Nanobody variants against the putative hydrolase OB0413

The target is the putative metal-dependent hydrolase OB0413 from Oceanobacillus iheyensis.

Target sequence: MDVRFPIGKLQVPEKVTIEDIHEWLKQIETYTNRLGETVNSLNDEELSKTYREGSWDIRQLVHHIADSQLNMYQRLKLALTDESPTVPAFDQEKWAIQPDTNLPVETSIKMLEGINERIVSLGYRLTEEQLDQSFVHQINGEISVASKVAKLAWHEEHHLAHIKIALSNNSGS

Starting nanobody, numbered sequentially along the chain: QLQLQESGPGLVKPSETLSLTCTVSGGSISSGIYYWSWIRQPPGKGLEWIGHIYYRGSTHYNPSLENRVTISVDTSKNQFSLKLSSVTAADTAVYYCAREGYSLPRGASFDYRGQGTLVTVSS

This is the structural model for those sequences.
Amino acid sequence: MDVRFPIGKLQVPEKVTIEDIHEWLKQIETYTNRLGETVNSLNDEELSKTYREGSWDIRQLVHHIADSQLNMYQRLKLALTDESPTVPAFDQEKWAIQPDTNLPVETSIKMLEGINERIVSLGYRLTEEQLDQSFVHQINGEISVASKVAKLAWHEEHHLAHIKIALSNNSGS
Amino acid sequence: QLQLQESGPGLVKPSETLSLTCTVSGGSISSGIYYWSWIRQPPGKGLEWIGHIYYRGSTHYNPSLENRVTISVDTSKNQFSLKLSSVTAADTAVYYCAREGYSLPRGASFDYRGQGTLVTVSS
Repeated sequence: MDVRFPIGKLQVPEKVTIEDIHEWLKQIETYTNRLGETVNSLNDEELSKTYREGSWDIRQLVHHIADSQLNMYQRLKLALTDESPTVPAFDQEKWAIQPDTNLPVETSIKMLEGINERIVSLGYRLTEEQLDQSFVHQINGEISVASKVAKLAWHEEHHLAHIKIALSNNSGS
Repeated sequence: QLQLQESGPGLVKPSETLSLTCTVSGGSISSGIYYWSWIRQPPGKGLEWIGHIYYRGSTHYNPSLENRVTISVDTSKNQFSLKLSSVTAADTAVYYCAREGYSLPRGASFDYRGQGTLVTVSS
């Protein structure tokens, strides 16, 4: 198994329906609490575990999930309020080593509570026309609202799977 | 231990509204990681998902039933309910309430289910 993609790569249908959007929003709606139940009781030794040699540890993964949701949420709203705005890439490796990533994971759980609730509320009110609105990523090019909602759901689950692998200790960490 | 118990009338007249309540005990309905679901099994047929509700009130319904279904939650009573309007004989079934969890790779699944209650639609 490739532990870098434990749930596979993101698969976005060629035509995204409102029904597809609602399925992804259901994943997002329960996610913050599912993450919290997985990580809130972990001690420092457990939080230092990794899912493969050289990967981020669990503490870094939790903070990365929050950073990524924040960035993607902002891009979602920019796509809905501007005409295909250009958004910067961010260097997630450099973000993961900033001093605020040493804070308790609870700080990022609190961030996700607010961010994911906002995403779910906004997402249930999207129209079919809005699904085709977009932004332009400096590296990845044009990305639609529909594709971004899919990524919001997948990315959180992708990293929760990494956290669970790290906790299993099957890699001999 | 978590238990779910269906209650409500077992006989409903055609064109009227079927109304059921599920009482949750041994756990809280206000858990942020579960949906609370209604499913049914008509005689001689498989299970049919009706819909579910999140404790904060968001709902999703089976498209084939959505025009007739209302699911609601009362967190103060630890209960959720089903209303199915304009019933016909085709709505005769055993109705179950269930707790719906989510985990990959399986996705949505039911880990606790009530014993079920038969509702007959008959004049």

All structures and binding outcomes here are a model's predictions, not measurements.

The first candidate carries A108E in the binder's CDR3, and it is a poorer predicted binder than the starting design. Neither the alanine nor the glutamate version can be placed reliably on the target, so there are no contacts to explain the difference. The starting design remains the best so far.

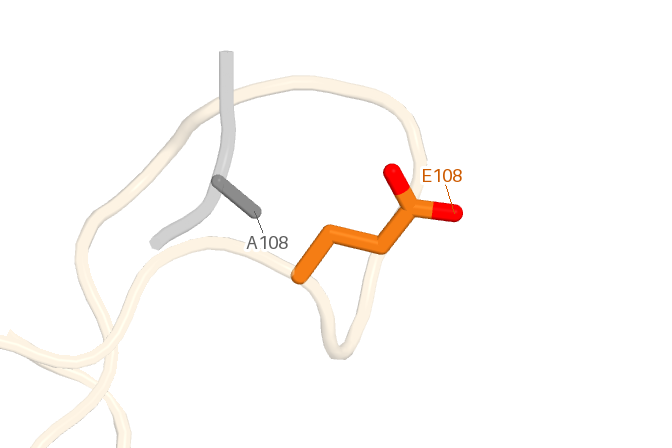
A108E, with the old binder laid onto the new pose, the old side chain gray and the new one orange; target residues, blue in close-ups, are too distant to be drawn here. Dashes in these pictures mark polar contacts in a single prediction; the text counts only contacts that most of the models share.

The next candidate has A108W at the same position. Computed binding goes up sharply. The nanobody now takes a well-defined pose, with W108 lying against K26 and Q27 in a helix of the target. The broad indole ring can cover the aliphatic stems of these polar side chains, which probably provides an anchor that neither a small alanine nor a charged glutamate can supply. A108W is carried forward.

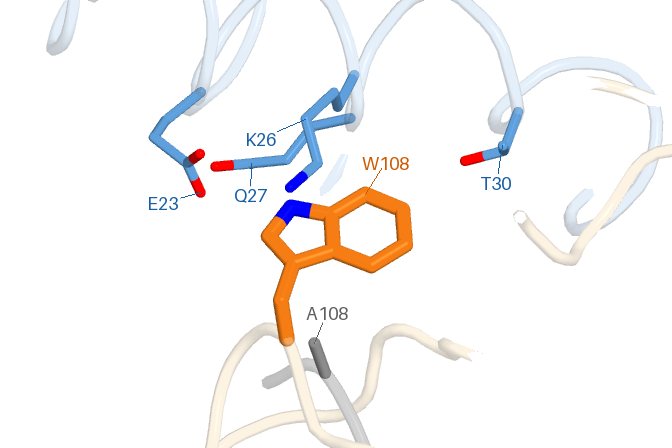
A108W, shown with target residues E23, K26, Q27 and T30.

Adding S58K in CDR2 together with E100W in CDR3 is predicted to diminish binding greatly. In the best design so far, the binder's S58 hydrogen-bonds to target E29 and its E100 forms a salt bridge with target K26. With both replaced, the pose becomes uncertain. Lysine could in principle pair with E29, but it is much longer than serine, while tryptophan trades a complementary charge for bulk. Either might fit badly, and this candidate cannot separate them. Neither is kept.

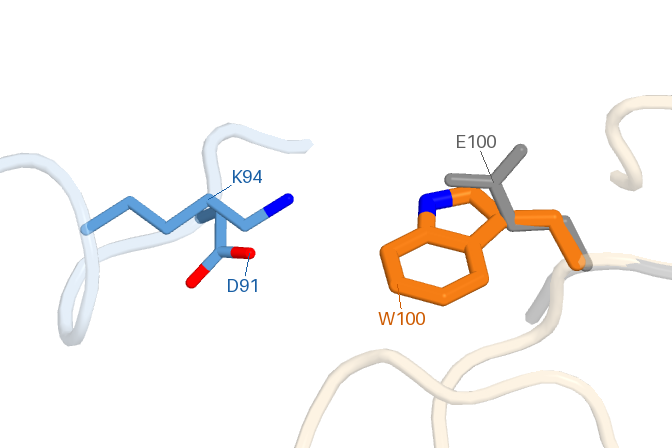
E100W, with the old binder laid onto the new pose and target residues D91 and K94 drawn.

With H60Y in CDR2 and L104F in CDR3, predicted binding is slightly improved. The binder's H60 rested against target Y124 and hydrogen-bonded to it, whereas Y60 makes both kinds of contact with target H22. At binder position 104, phenylalanine takes over from leucine against I7, a hydrophobic residue in a target loop. Elsewhere, the backbone of binder G32 gains a hydrogen bond to target N33. The longer reach of tyrosine or the wider nonpolar face of phenylalanine may help, but the small gain belongs to the pair. Both join W108 in the best design so far.

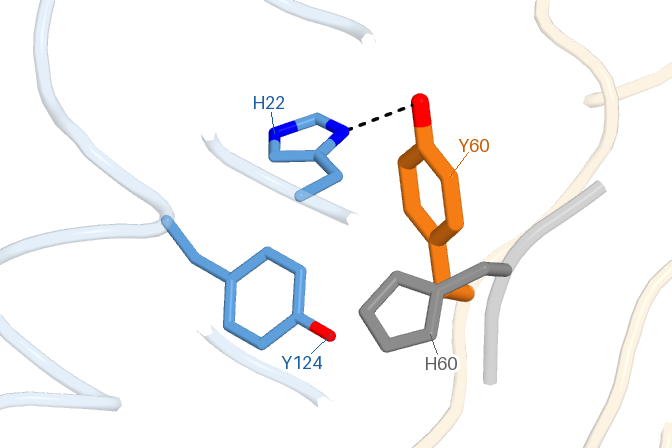
H60Y, shown with target residues H22 and Y124.

Y60N changes that CDR2 position again, and computed binding goes down. The tyrosine's ring contact and hydrogen bond with target H22 give way to a hydrogen bond between N60 and target E37, with the nanobody in a different pose. The new bond therefore reflects another way of sitting on the target. Asparagine may be too short to reach H22 or Y124 as tyrosine and histidine do. Y60 stays.

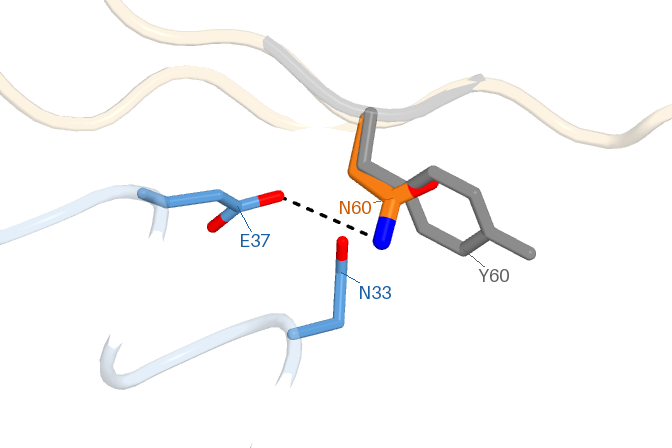
Y60N, with the old binder laid onto the new pose and target residues N33 and E37 drawn.

The candidate combining Y60F with the reversion F104L is a far poorer predicted binder. Phenylalanine at binder position 60 lacks the hydroxyl that can bond to target H22, and leucine replaces the ring that lay against target I7. No dependable pose emerges, so their new contacts cannot be read. Leucine was compatible with a defined pose when position 60 was histidine, which hints that losing the polar group matters, but neither substitution is tested alone. Both are set aside.

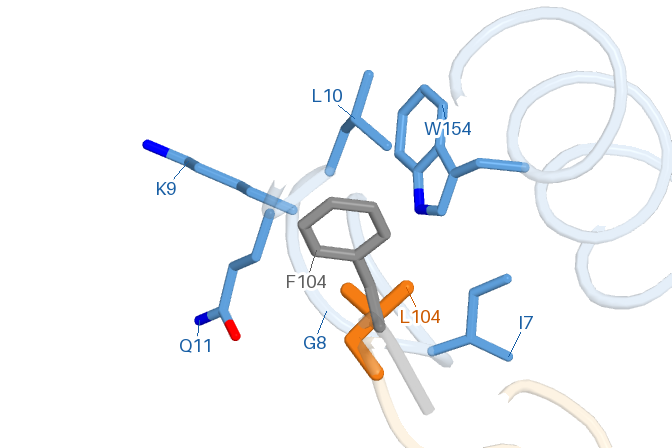
F104L, with the old binder laid onto the new pose, near target residues I7 to Q11 and W154.

F104L appears again, this time with H52V in CDR2, and predicted binding is strongly reduced. Before the change, binder H52 sits against target K26 and binder F104 against target I7. Afterwards the nanobody has no clear placement. A short, branched valine may fail to cover the lysine as the flat imidazole does. However, this candidate shares F104L with the previous one, so the leucine could contribute to both losses. H52 and F104 are retained.

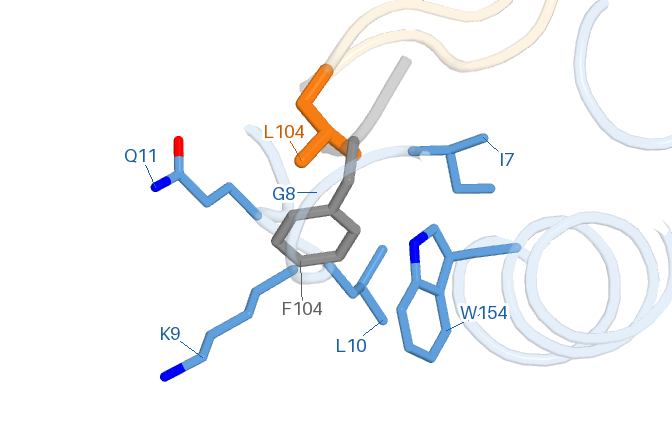
F104L in the candidate with H52V, with the old binder laid onto the new pose and target residues I7 to Q11 and W154 drawn.

The single substitution W108Q in CDR3 is predicted to diminish binding by a wide margin. In the best design so far, the tryptophan spans target K26, Q27 and T30, about a turn of helix. With glutamine, the pose can no longer be trusted. Glutamine is fairly long, but it is flexible and has no large ring face. Alanine, glutamate and glutamine all leave the pose unresolved, which suggests that this site needs broad, flat coverage. W108 stays.

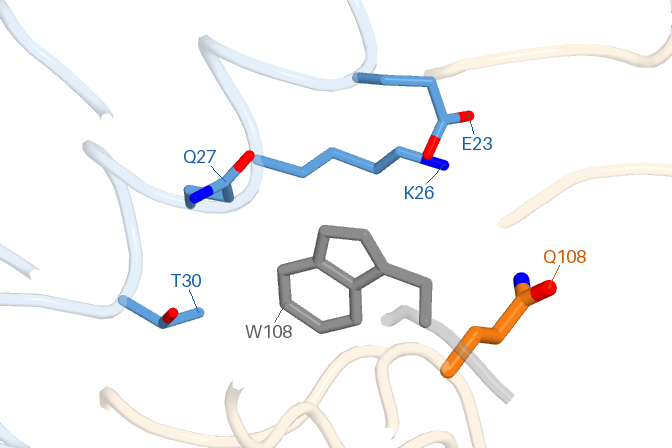
W108Q, shown with target residues E23, K26, Q27 and T30.

In CDR1, I33S is predicted to boost binding. The isoleucine lay against target N33, R34 and E37, a polar and charged patch, and the serine instead hydrogen-bonds to E37. Nearby contacts shift as well: binder Y102 now leans on target R34, while the hydrogen bonds from the binder's G32 backbone and Y54 to target N33 disappear. A small hydroxyl side chain plausibly suits this patch better than a branched hydrocarbon, and it may free R34 to meet Y102. I33S is added to the best design so far.

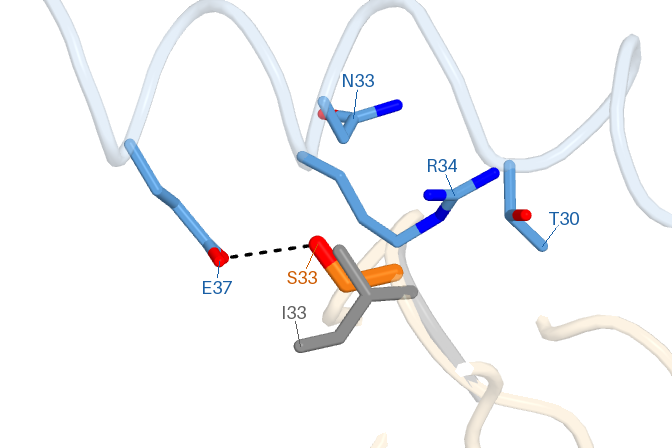
I33S, shown with target residues T30, N33, R34 and E37.

At the neighbouring CDR1 position, G32E sends computed binding steeply down. The glycine only grazes target E29, T30 and N33, yet the glutamate version has no reliable pose. Such light contacts do not account for so large a loss. There may be no room for a side chain, the added negative charge may be repelled by target E29, or the loop may need glycine's backbone freedom. G32 is kept.

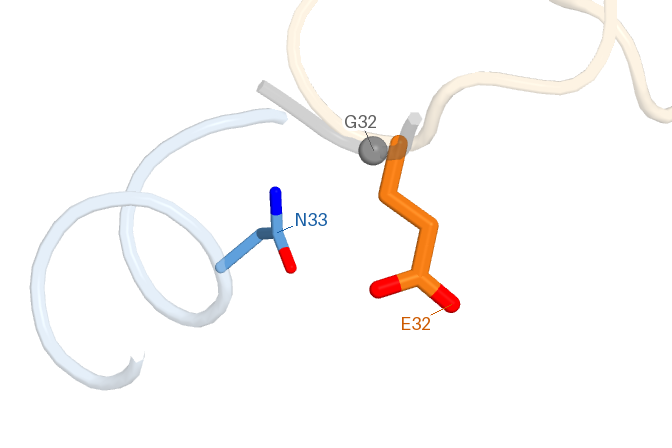
G32E, shown with target residue N33.

Pairing S33H in CDR1 with Y102M in CDR3 gives a much poorer predicted binder. The binder's S33 was hydrogen-bonded to target E37, and its Y102 bonded to target Q27 while nestling against Q27, R34 and E157. With histidine and methionine in their places, the binding geometry is uncertain. Histidine is considerably bulkier than serine, and methionine has neither the ring nor the hydroxyl of tyrosine, so either or both could be responsible. The pair is not carried forward.

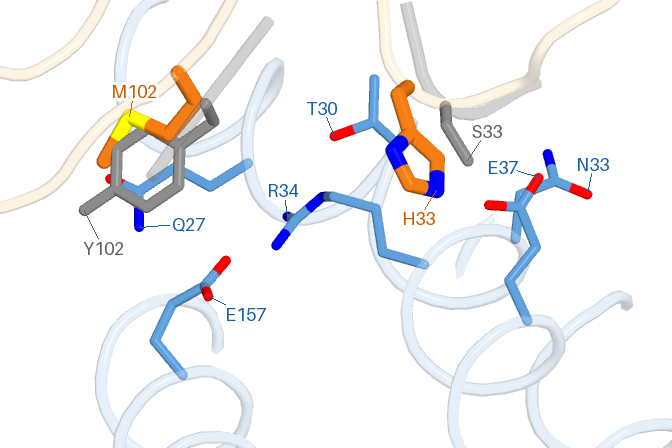
S33H and Y102M, shown with target residues Q27, T30, N33, R34, E37 and E157.

Y102N alters the same CDR3 tyrosine on its own, and predicted binding is greatly reduced. The asparagine only brushes target Q27, giving up the hydrogen bond there and the contacts with R34 and E157. Binder W108 also loses its packing against Q27. The binder's G32 backbone and Y54 regain their hydrogen bonds to target N33, and its S33 settles against target R34, but these gains evidently do not compensate. The tyrosine's size seems to let it link target residues that a short amide cannot span. Y102 stays.

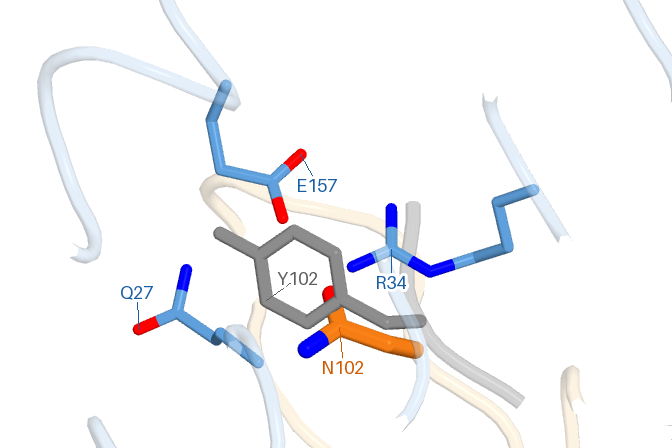
Y102N, shown with target residues Q27, R34 and E157.

With E100Q in CDR3, predicted binding is essentially unchanged. The glutamate's salt bridge to target K26 becomes a glancing contact from the neutral glutamine, and binder S33 picks up a hydrogen bond to the backbone of target R34. The charge pair may be worth little, as is common where water competes for charged groups, or the new bond may offset its loss. This also suggests that losing the salt bridge is not enough to explain the earlier result for S58K with E100W. The best design so far keeps E100.

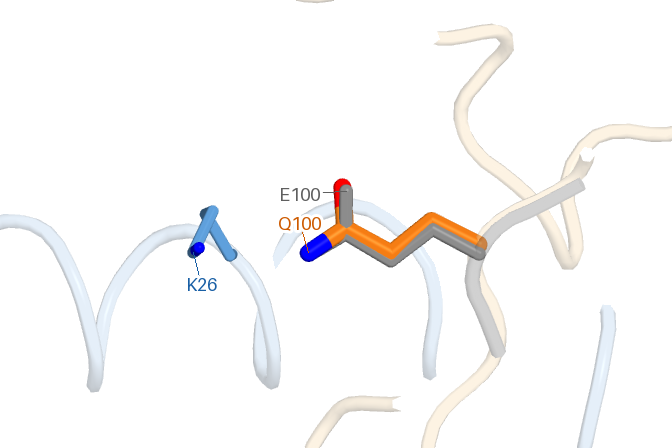
E100Q, shown with target residue K26.

For Y54T in CDR2, computed binding goes down by a large amount. The tyrosine lies along target E29 and hydrogen-bonds to its backbone, whereas the threonine version finds no convincing pose. Threonine also has a hydroxyl, but holds it close to the main chain, so it probably can neither reach the same partner nor replace the ring's surface. Y54 is retained.

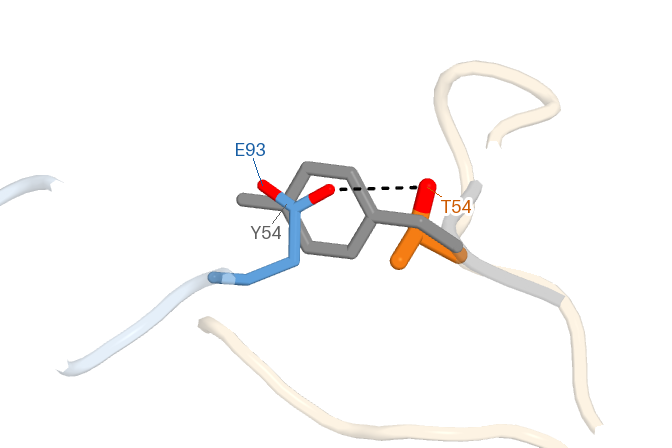
Y54T, with the old binder laid onto the new pose and target residue E93 drawn.

The best design overall carries I33S, H60Y, L104F and A108W. It is a far better predicted binder than the starting design, and its interface is modelled with confidence.

Final sequence: QLQLQESGPGLVKPSETLSLTCTVSGGSISSGSYYWSWIRQPPGKGLEWIGHIYYRGSTYYNPSLENRVTISVDTSKNQFSLKLSSVTAADTAVYYCAREGYSFPRGWSFDYRGQGTLVTVSS

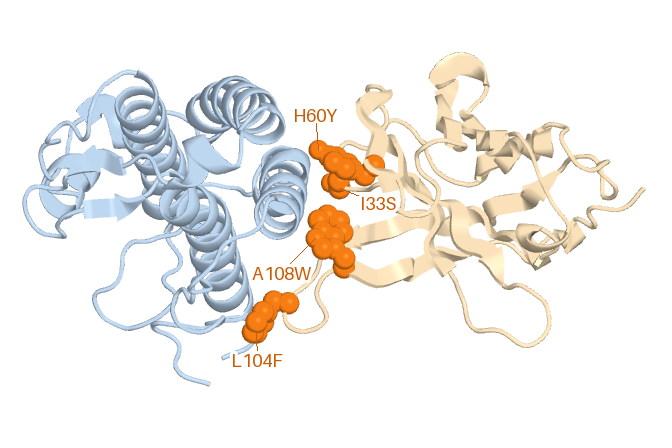
The whole final complex, with the target pale blue, the binder pale orange and the side chains that differ from the start as orange spheres.

Against this target, the predictions favor aromatic side chains laid along the helical surface around K26, Q27, E29, T30 and R34. Single substitutions give the clearest support to three binder residues: W108 across target K26, Q27 and T30; Y102 reaching target Q27, R34 and E157; and Y54 at target E29. Binder Y35 also covers this helix and H52 adjoins target K26, though the first is never varied and the second never alone. At binder position 60, a ring with a polar group appears to suit target H22 and Y124. Binder F104 offers a hydrophobic face to target I7, but its slight benefit is seen only together with Y60.

In CDR1 the predictions favor small residues, with glycine at 32 and serine at 33 to bond with target E37. Binder S58 bonds to target E29 and binder R56 pairs with target E117, although their individual worth is untested, and position 100 accepts glutamate or glutamine about equally beside target K26. The changes to avoid, for the sake of predicted binding, are putting glutamate at binder position 32 and trading the rings at 54, 60, 102 or 108 for smaller polar side chains.